# Substitutions in a minibinder against a Flavobacteriaceae sorting-domain protein

The target is a secretion system C-terminal sorting domain-containing protein from Flavobacteriaceae.

Target sequence: MKTLFKNILVLAVMLGTYTSYANATLEVLPTFNKVKKGSSISVTDALGKVVFSGLINYDGNISRLYDFSQLEDGIYIIEVNKDFEIYINTVEVKNNNVNFLNHKSEKIFKPVFRVEKDKVLISKLALDASDMKIELYFGNELIHSETVKGNGVLNRTYKLDHNISGEYTAIVRSNDRVFIKNFKI

Starting binder sequence: MKKKKKRYKFQKRDGEVEYFDDLEDFVKAWFEYAGILPFYDEDSKEFYFYDDEDYDWGYAEIIEEEEE

The predicted pose of the binder on its target:
Amino acid sequence: MKTLFKNILVLAVMLGTYTSYANATLEVLPTFNKVKKGSSISVTDALGKVVFSGLINYDGNISRLYDFSQLEDGIYIIEVNKDFEIYINTVEVKNNNVNFLNHKSEKIFKPVFRVEKDKVLISKLALDASDMKIELYFGNELIHSETVKGNGVLNRTYKLDHNISGEYTAIVRSNDRVFIKNFKI
Amino acid sequence: MKKKKKRYKFQKRDGEVEYFDDLEDFVKAWFEYAGILPFYDEDSKEFYFYDDEDYDWGYAEIIEEEEE
């Protein structure tokens, strides 16, 4: 009785492991694996909890920063925040193996803010035809609001009164995300 | 009806010129050069570096070519 169960268990394990390896290793490296100093990363579990985040202080491969294979088994979202892009991948960790569940990295383009004297410049590369919902605040007072739509490069320049000093906030809502720039004039 | 292919001609300071077939590749090169995204004028089909002073730091234009 015991010998028969033992032989059946061994056979099932051998069949499972053989069939899964041939496809799992193909094209594992997504384009976001190359990172630039100044980028940031976040790793979020299936419940939406951030389990790792950090700034990247080197150029090279993201795998040098964090060993994803050491995560508990489960589904994770990995975001790499670059200059004007966010790369998003969904991975499965199973038995210390990392599988990318999406064929390519998903990518969104984020707005870029620049403050020059009494101006705030907001731009986005909207290749996904996403819009920008822009709000400008002085202190807690909303002083301007608009939605910028289009495809390609979207831009707005806002000239503020340089004779009125104080705390300003620019908020852009795009791709179901919120981007915030605090500044003083 | 023949389709036209867009190219991006990026002219930098000192007259250096680069060509890109893809808007994303052009914008990446621009950002590396200028530290900000280009500003686009729909009427002129030109990209420029916005600031308070008129600088010839660079500009770019869309060139339409027939597809081969």
């Amino acid at each position: 009785m015991k010998t028969l169960f033992k032989n059946i268990l061994v056979l099932a394990v051998m069949l499972g492991t053989y069939t899964s390896y041939a496809n799992a290793t193909l094209e594992v490296l997504p384009t976001f694996n190359k990172v630039k100093k100044g980028s940031s990363i976040s790793v979020t579990d299936a419940l939406g909890k951030v389990v790792f985040s950090g700034l990247i202080n080197y150029d090279g491969n993201i795998s040098r920063l964090y060993d994803f294979s050491q995560l508990e088994d489960g589904i994770y979202i990995i975001e790499v925040n670059k200059d004007f892009e966010i790369y998003i991948n969904t991975v499965e960790v199973k038995n210390n193996n990392v599988n990318f569940l999406n064929h390519k990295s998903e990518k969104i383009f984020k707005p870029v803010f620049r403050v020059e004297k009494d101006k705030v410049l907001i731009s986005k590369l909207a290749l996904d035809a996403s819009d920008m919902k822009i709000e400008l605040y002085f202190g807690n007072e909303l002083i301007h609001s608009e939605t910028v739509k289009g495809n390609g490069v979207l831009n707005r320049t806002y000239k503020l009164d340089h004779n009125i000093s104080g705390e300003y906030t620019a908020i852009v809502r795009s791709n179901d995300r919120v981007f915030i720039k605090n500044f003083k004039i | 009806m023949k389709k036209k292919k867009k190219r991006y001609k990026f002219q930098k300071r000192d007259g250096e010129v680069e060509y890109f077939d893809d808007l994303e590749d052009f914008v990446k090169a621009w950002f590396e050069y200028a530290g900000i995204l280009p500003f686009y004028d729909e009427d002129s089909k030109e990209f420029y570096f916005y600031d308070d002073e008129d600088y010839d730091w660079g500009y770019a234009e869309i060139i339409e070519e027939e597809e081969e």

All structures and binding outcomes described here are computed, and none has been measured.

## Round 1: D51R

D51R replaces a binder loop aspartate that only grazes target Glu116. Predicted affinity is unchanged from that of the starting design, which remains the current lead. Arg51 merely brushes target Arg114 and Glu116, probably too lightly for the charge reversal to matter.

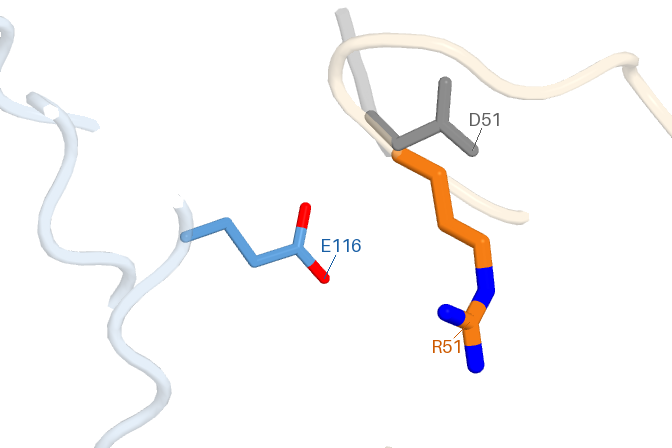
D51R beside target Glu116, with the old side chain gray, the new one orange and target residues blue. Each close-up shows one of several predicted models, with close polar atoms joined by dashes; a bond that most other predictions lack is treated as absent in the text.

## Round 2: F31Y/A34G/L37Q/D52E

In the binder's helix, Phe31 rests on target Asp83, Phe84 and Val112, and Ala34 skims target Arg114. In the loops, Leu37 contacts target Phe84, Val112, Ser123 and Lys124, and Asp52 pairs with target Lys119. The F31Y/A34G/L37Q/D52E variant looks, in the model, like a far worse binder than the current lead. No reliable pose emerges. Placing a polar amide against hydrophobic residues at position 37 is a plausible cause, though this round cannot separate the substitutions.

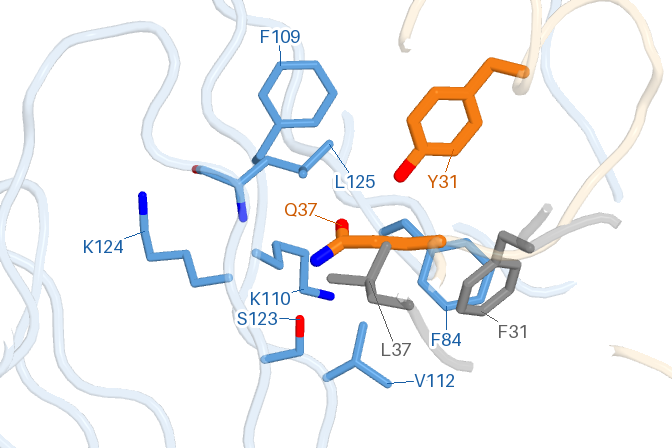
L37Q and F31Y, with target residues including Phe84, Val112 and Ser123.

## Round 3: Y50R

Y50R removes a binder loop tyrosine lying against target Lys119, Leu121 and Thr157. The variant's affinity is estimated to be close to that of the current lead. Arg50 only grazes target Glu116, while binder Asp51 picks up the Thr157 contact. The tyrosine's packing therefore appears dispensable.

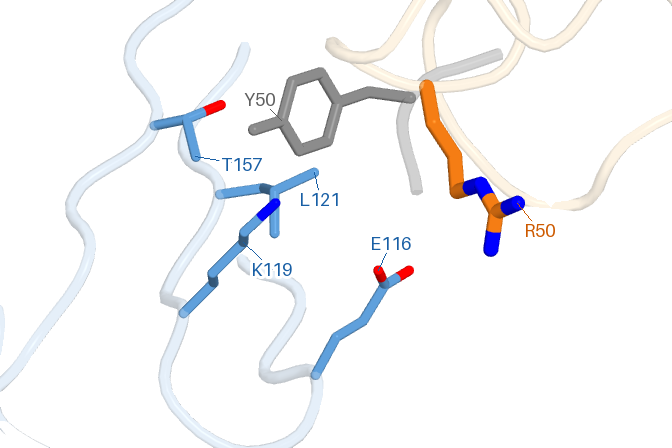
Y50R with target Glu116, Lys119, Leu121 and Thr157.

## Round 4: L23Y/E24L/L37N/D52E

Binder helix residues Leu23 and Glu24 both touch target Leu125 and Leu127, and Glu24 also contacts target Phe109 and pairs with Lys107. Leu37 and Asp52 start as in round 2. Modelled with the target, L23Y/E24L/L37N/D52E is seemingly a far weaker binder. Again there is no credible pose. Both such variants make position 37 polar, but they also share D52E, and this one removes the Glu24 charge too.

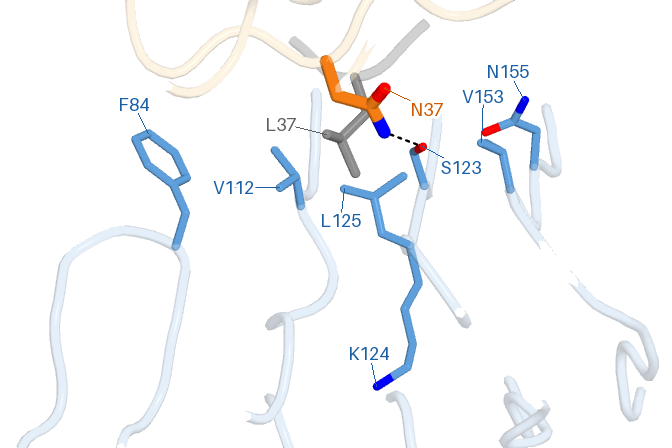
L37N with target residues including Phe84, Val112, Ser123 and Lys124.

## Round 5: D51H

D51H returns to the binder aspartate at the fringe of target Glu116. The substitution is predicted to leave binding where it was. Like arginine, histidine makes only glancing contact with target Arg114 and Glu116, which probably explains the similar outcome.

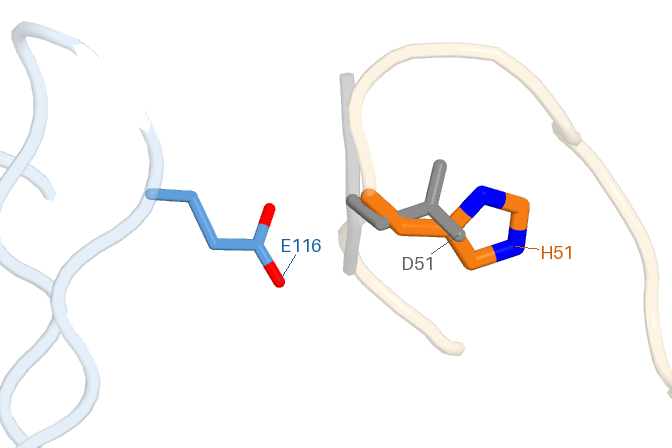
D51H near target Glu116, with the old binder superimposed on the new pose.

## Round 6: F31Y

F31Y adds a hydroxyl to the binder ring that meets target Asp83, Phe84 and Val112. If tested, it is expected to come out level with the current lead. Tyr31 loses Val112 but keeps Asp83 and Phe84, suggesting that either aromatic ring serves here.

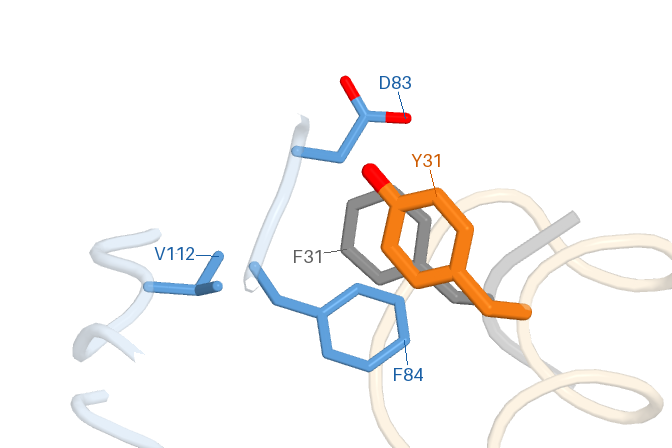
F31Y with target Asp83, Phe84 and Val112.

## Round 7: I36T

I36T alters a binder loop isoleucine that lies against target Arg114 and Leu121. Predicted affinity improves, and the variant becomes the current lead. Thr36 keeps only Arg114, and binder Tyr40 gains contact with target Val153. Binder Phe31, Tyr50 and Asp52 lose their links to target Val112, Thr157 and Lys119, respectively. A smaller, polar residue may suit the charged arginine, but the contacts do not clearly explain the gain.

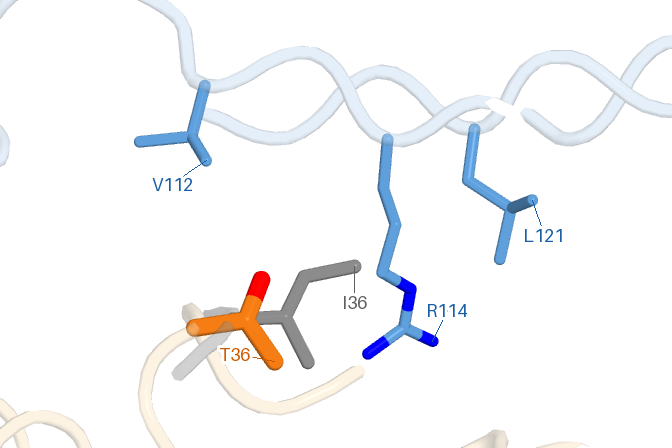
I36T with target Val112, Arg114 and Leu121.

## Round 8: F31Y/E65V

Binder Phe31 now touches target Asp83 and Phe84, while Glu65, in the fifth strand, has no lasting target contact. In the model, F31Y/E65V looks like neither a better nor a worse binder than the current lead. Tyr31 keeps both contacts and Val65 makes none, consistent with an essentially undisturbed interface.

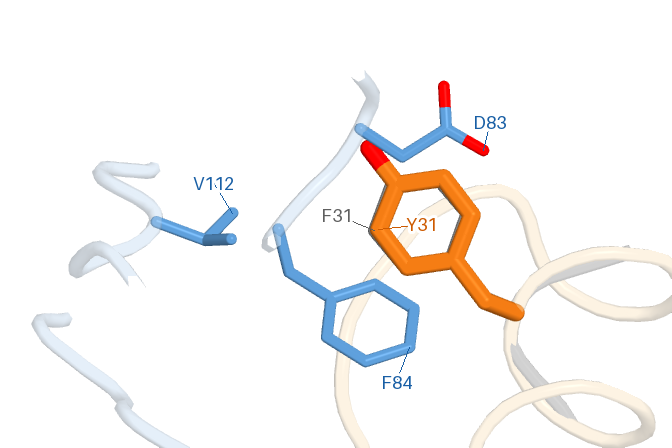
F31Y beside target Asp83, Phe84 and Val112.

## Round 9: L23I/E32K/F39H/Y40G

In the binder's helix, Leu23 touches target Leu125, Leu127 and Gly152, and Glu32 pairs with target Lys36. In its third strand, Phe39 lies on target Leu121 and Asn155, while Tyr40 contacts target Val153 and forms a backbone hydrogen bond with Asn155. The affinity of L23I/E32K/F39H/Y40G is estimated to be lower than that of the current lead.

Ile23 loses Gly152, Lys32 loses the salt bridge, His39 loses Leu121, and Gly40 retains only faint contact. Glycine's flexibility may loosen the strand, although any of these losses could contribute.

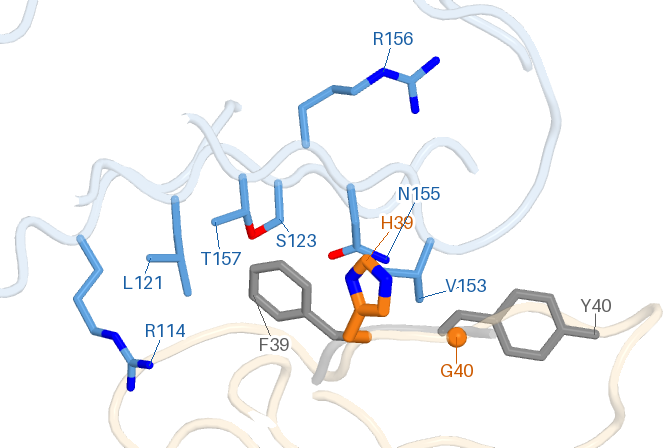
F39H and Y40G, with target residues including Leu121, Val153 and Asn155.

## Round 10: F31Y

F31Y is now made alone in the Thr36 background, where binder Phe31 rests on target Asp83 and Phe84. The modelled variant is seemingly no different as a binder. Both contacts persist, and the hydroxyl appears to add nothing.

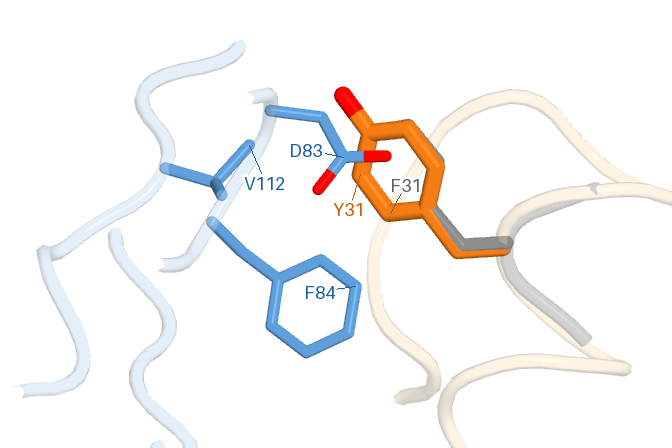
F31Y alongside target Asp83, Phe84 and Val112.

## Round 11: L37Q

L37Q changes only the binder leucine seated among target Phe84, Val112, Ser123 and Lys124. The substitution is predicted to impair binding severely. Gln37 keeps Val112 and hydrogen-bonds to Ser123, but loses Phe84 and Lys124. The new bond apparently cannot replace hydrophobic packing, and this substitution alone could account for round 2.

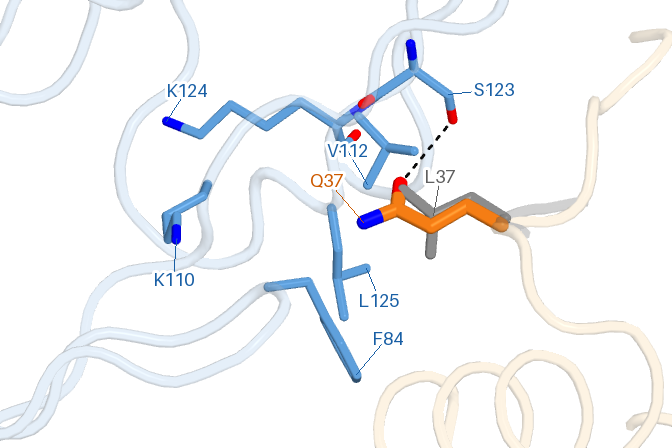
L37Q with target residues including Phe84, Val112, Ser123 and Lys124.

## Round 12: L37E/F39L

L37E/F39L alters the same leucine along with binder Phe39, which contacts target Leu121 and Asn155. If tested, the variant is expected to fall far behind the current lead. Leu39 preserves both contacts. Glu37 keeps Val112 and pairs with target Arg114, but gives up Phe84, Ser123 and Lys124. Given round 11, the polar side chain at position 37 is the likelier cause.

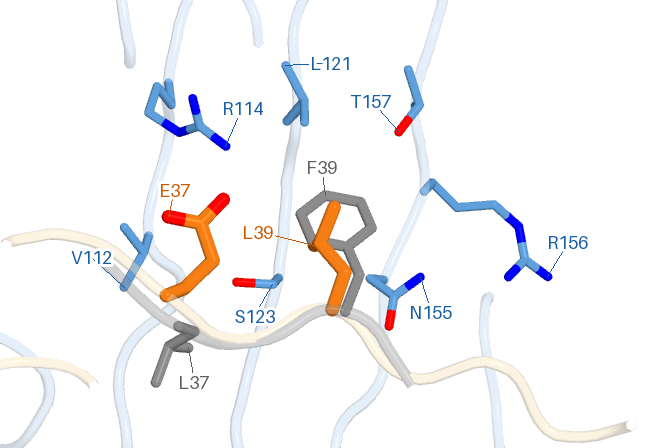
L37E and F39L, with target residues including Val112, Arg114, Leu121 and Asn155.

## Round 13: F31Y/Y50P

Binder Phe31 rests on target Asp83 and Phe84, and Tyr50 by now only skims target Arg114 and Glu116. Predicted affinity after F31Y/Y50P improves, and both substitutions enter the current lead. Tyr31 keeps the ring's contacts, Pro50 settles on target Leu121, and binder Phe39 additionally reaches target Ser123 and Arg156. Because F31Y alone is neutral in this background, proline probably supplies the gain, perhaps by stiffening the loop against a hydrophobic partner.

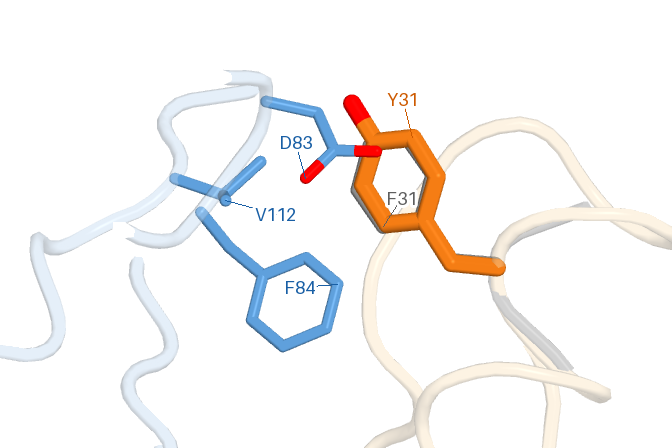
F31Y next to target Asp83, Phe84 and Val112.

## Round 14: E24D/K28R/Y31F/F39W

Binder Glu24 pairs with target Lys107 and touches Phe109 and Leu127. Binder Lys28, also helical, pairs with target Glu85, and Tyr31 meets target Asp83 and Phe84. Binder Phe39 spans target Leu121, Ile122, Ser123, Asn155 and Arg156. In the model, E24D/K28R/Y31F/F39W looks like a far worse binder than the current lead.

Arg28 adds a salt bridge to Asp83 and Phe31 regains target Val112, but the shorter Asp24 keeps its salt bridge without the packing. Trp39 loses Ile122 and Ser123, and binder Tyr40 loses its backbone hydrogen bond. The bulkier ring may displace the strand, though its effect is not isolated.

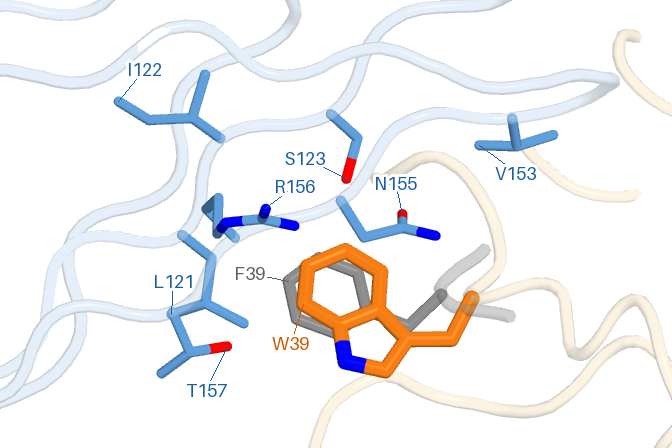
F39W with target residues including Leu121, Ile122, Ser123 and Asn155.

## Round 15: Q11V/F49D/D51E/I62E

Binder loop residue Phe49 lies against target Arg114, whereas Asp51 and the strand residues Gln11 and Ile62 make no lasting target contact. The affinity of Q11V/F49D/D51E/I62E is estimated to be higher than that of the current lead, so all four are carried forward.

Asp49 forms a salt bridge with Arg114. The longer Glu51 touches Arg114 and pairs with target Lys119, despite lying against the like-charged target Glu116. Val11 and Glu62 remain off the interface. Charge complementarity is the likely explanation, but no single substitution can be credited.

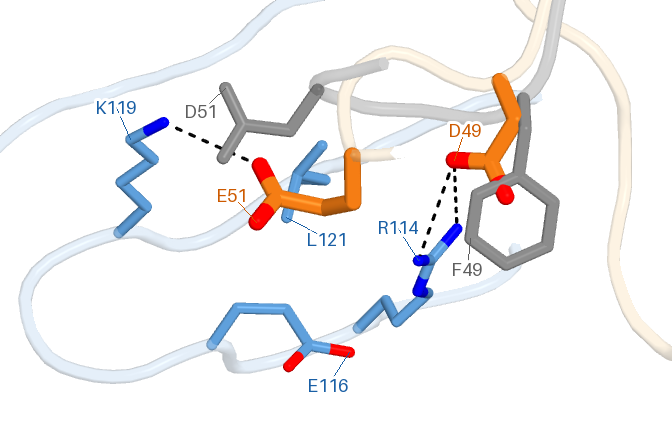
D51E and F49D with target Arg114, Glu116, Lys119 and Leu121.

## Round 16: E24M/V27W/P38Q/F39V

Binder Glu24 holds target Lys107, Phe109, Leu125 and Leu127, and helical Val27 touches target Phe84 and Leu125. Binder Pro38 skims target Ser123 and Val153, while Phe39 covers the patch around target Leu121 and Asn155. Modelled with the target, E24M/V27W/P38Q/F39V is seemingly a far weaker binder.

The pose changes. Met24 touches only Phe84, Gln38 and Val39 make no stable contact, and Trp27 spreads onto target Val112, Ser123 and Lys124. These are binder Leu37's partners in the lead, so tryptophan may crowd that site.

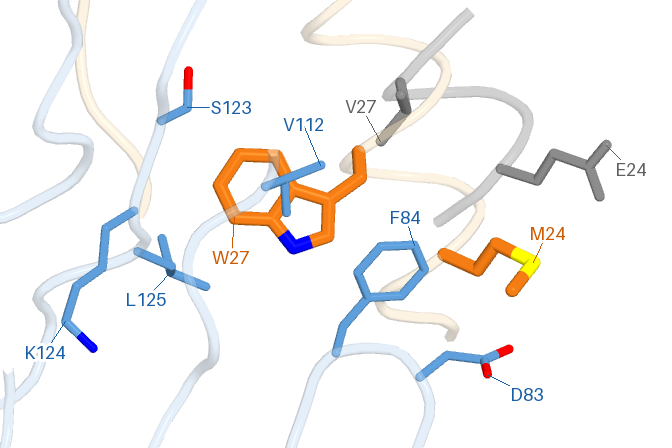
V27W and E24M, with the old binder superimposed on the new pose and target residues including Phe84, Val112 and Leu125.

## Round 17: Y31R/T36E/F39N/Y40M

Binder Tyr31 contacts target Asp83 and Phe84, Thr36 meets target Arg114, and Phe39 and Tyr40 lie along the target strands around Asn155. Y31R/T36E/F39N/Y40M is predicted to impair binding greatly.

The pose shifts. Arg31 and Glu36 form salt bridges with Asp83 and Arg114, respectively, and Met40 preserves the tyrosine's contacts. However, Arg31 leaves Phe84, Asn39 only brushes Asn155, and binder Asp49 and Pro50 lose their partners. The new ion pairs apparently cannot offset the lost packing.

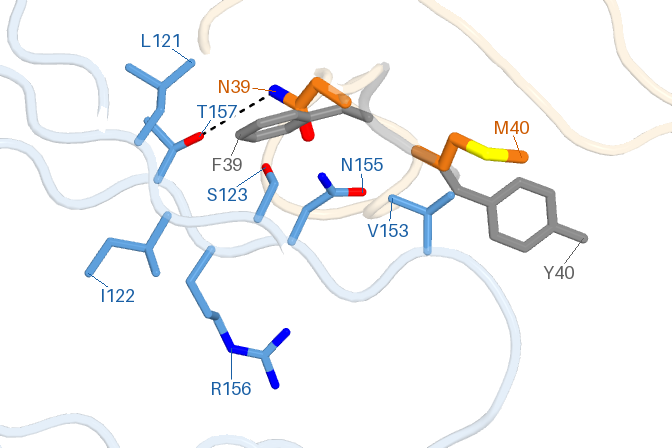
F39N and Y40M, with target residues including Leu121, Val153 and Asn155.

## Round 18: K28E/Y31F/D49F/P50R

Binder Lys28 pairs with target Glu85 and, like Tyr31, touches target Phe84. Binder Asp49 pairs with target Arg114, and Pro50 rests on target Leu121. If tested, K28E/Y31F/D49F/P50R is expected to come out behind the current lead.

Glu28 loses its salt bridge, while Phe31 adds target Val112. Phe49 trades its ion pair for packing and a backbone hydrogen bond with Arg114. Arg50 leaves Leu121 and pairs with target Glu116, close to the like-charged Arg114. Reversing a helix charge and undoing earlier loop substitutions probably share the cost.

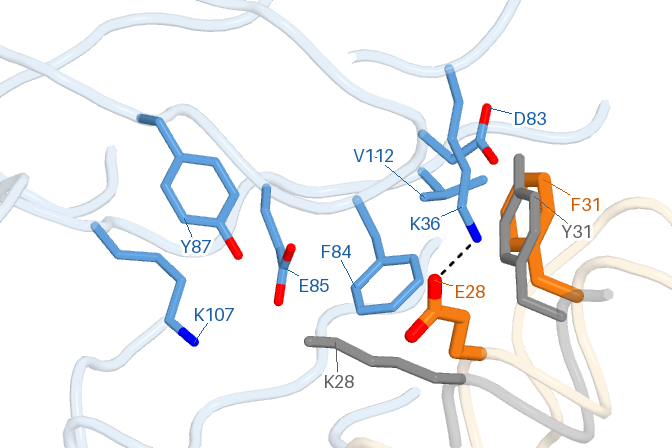
Y31F and K28E, with target residues including Asp83, Phe84, Glu85 and Lys107.

## The resulting design and the target's preferences

The best design is the round 15 variant, Q11V/F31Y/I36T/F49D/Y50P/D51E/I62E relative to the start. It has a confidently modelled interface and is predicted to bind far better than the starting design.

Final binder sequence: MKKKKKRYKFVKRDGEVEYFDDLEDFVKAWYEYAGTLPFYDEDSKEFYDPEDEDYDWGYAEEIEEEEE

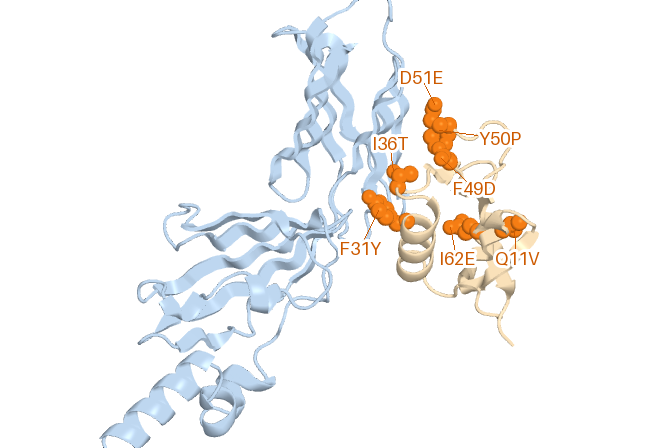
The whole final complex, with the target pale blue, the binder pale orange and side chains that differ from the start as orange spheres.

The predictions most clearly favor leucine at binder position 37, against target Phe84 and Val112. Every polar replacement tried accompanies a large predicted loss, even when it forms a hydrogen bond or salt bridge. They also favor Phe39 on the target strands around Leu121 and Asn155, with the adjacent backbone hydrogen bond from Tyr40 intact, although position 39 is never varied alone.

Along the binder's helix, the favored designs keep compact hydrophobic residues at 23 and 27, either phenylalanine or tyrosine at 31, and Glu24 and Lys28 opposite target Lys107 and Glu85. In the loops, the predictions favor threonine at 36, proline at 50 against target Leu121 and, on evidence from combined substitutions, acidic residues at 49 and 51 facing target Arg114 and Lys119. They argue against tryptophan at 27 or 39, again only in combinations, and against trading hydrophobic packing at the centre of the interface for additional charged contacts.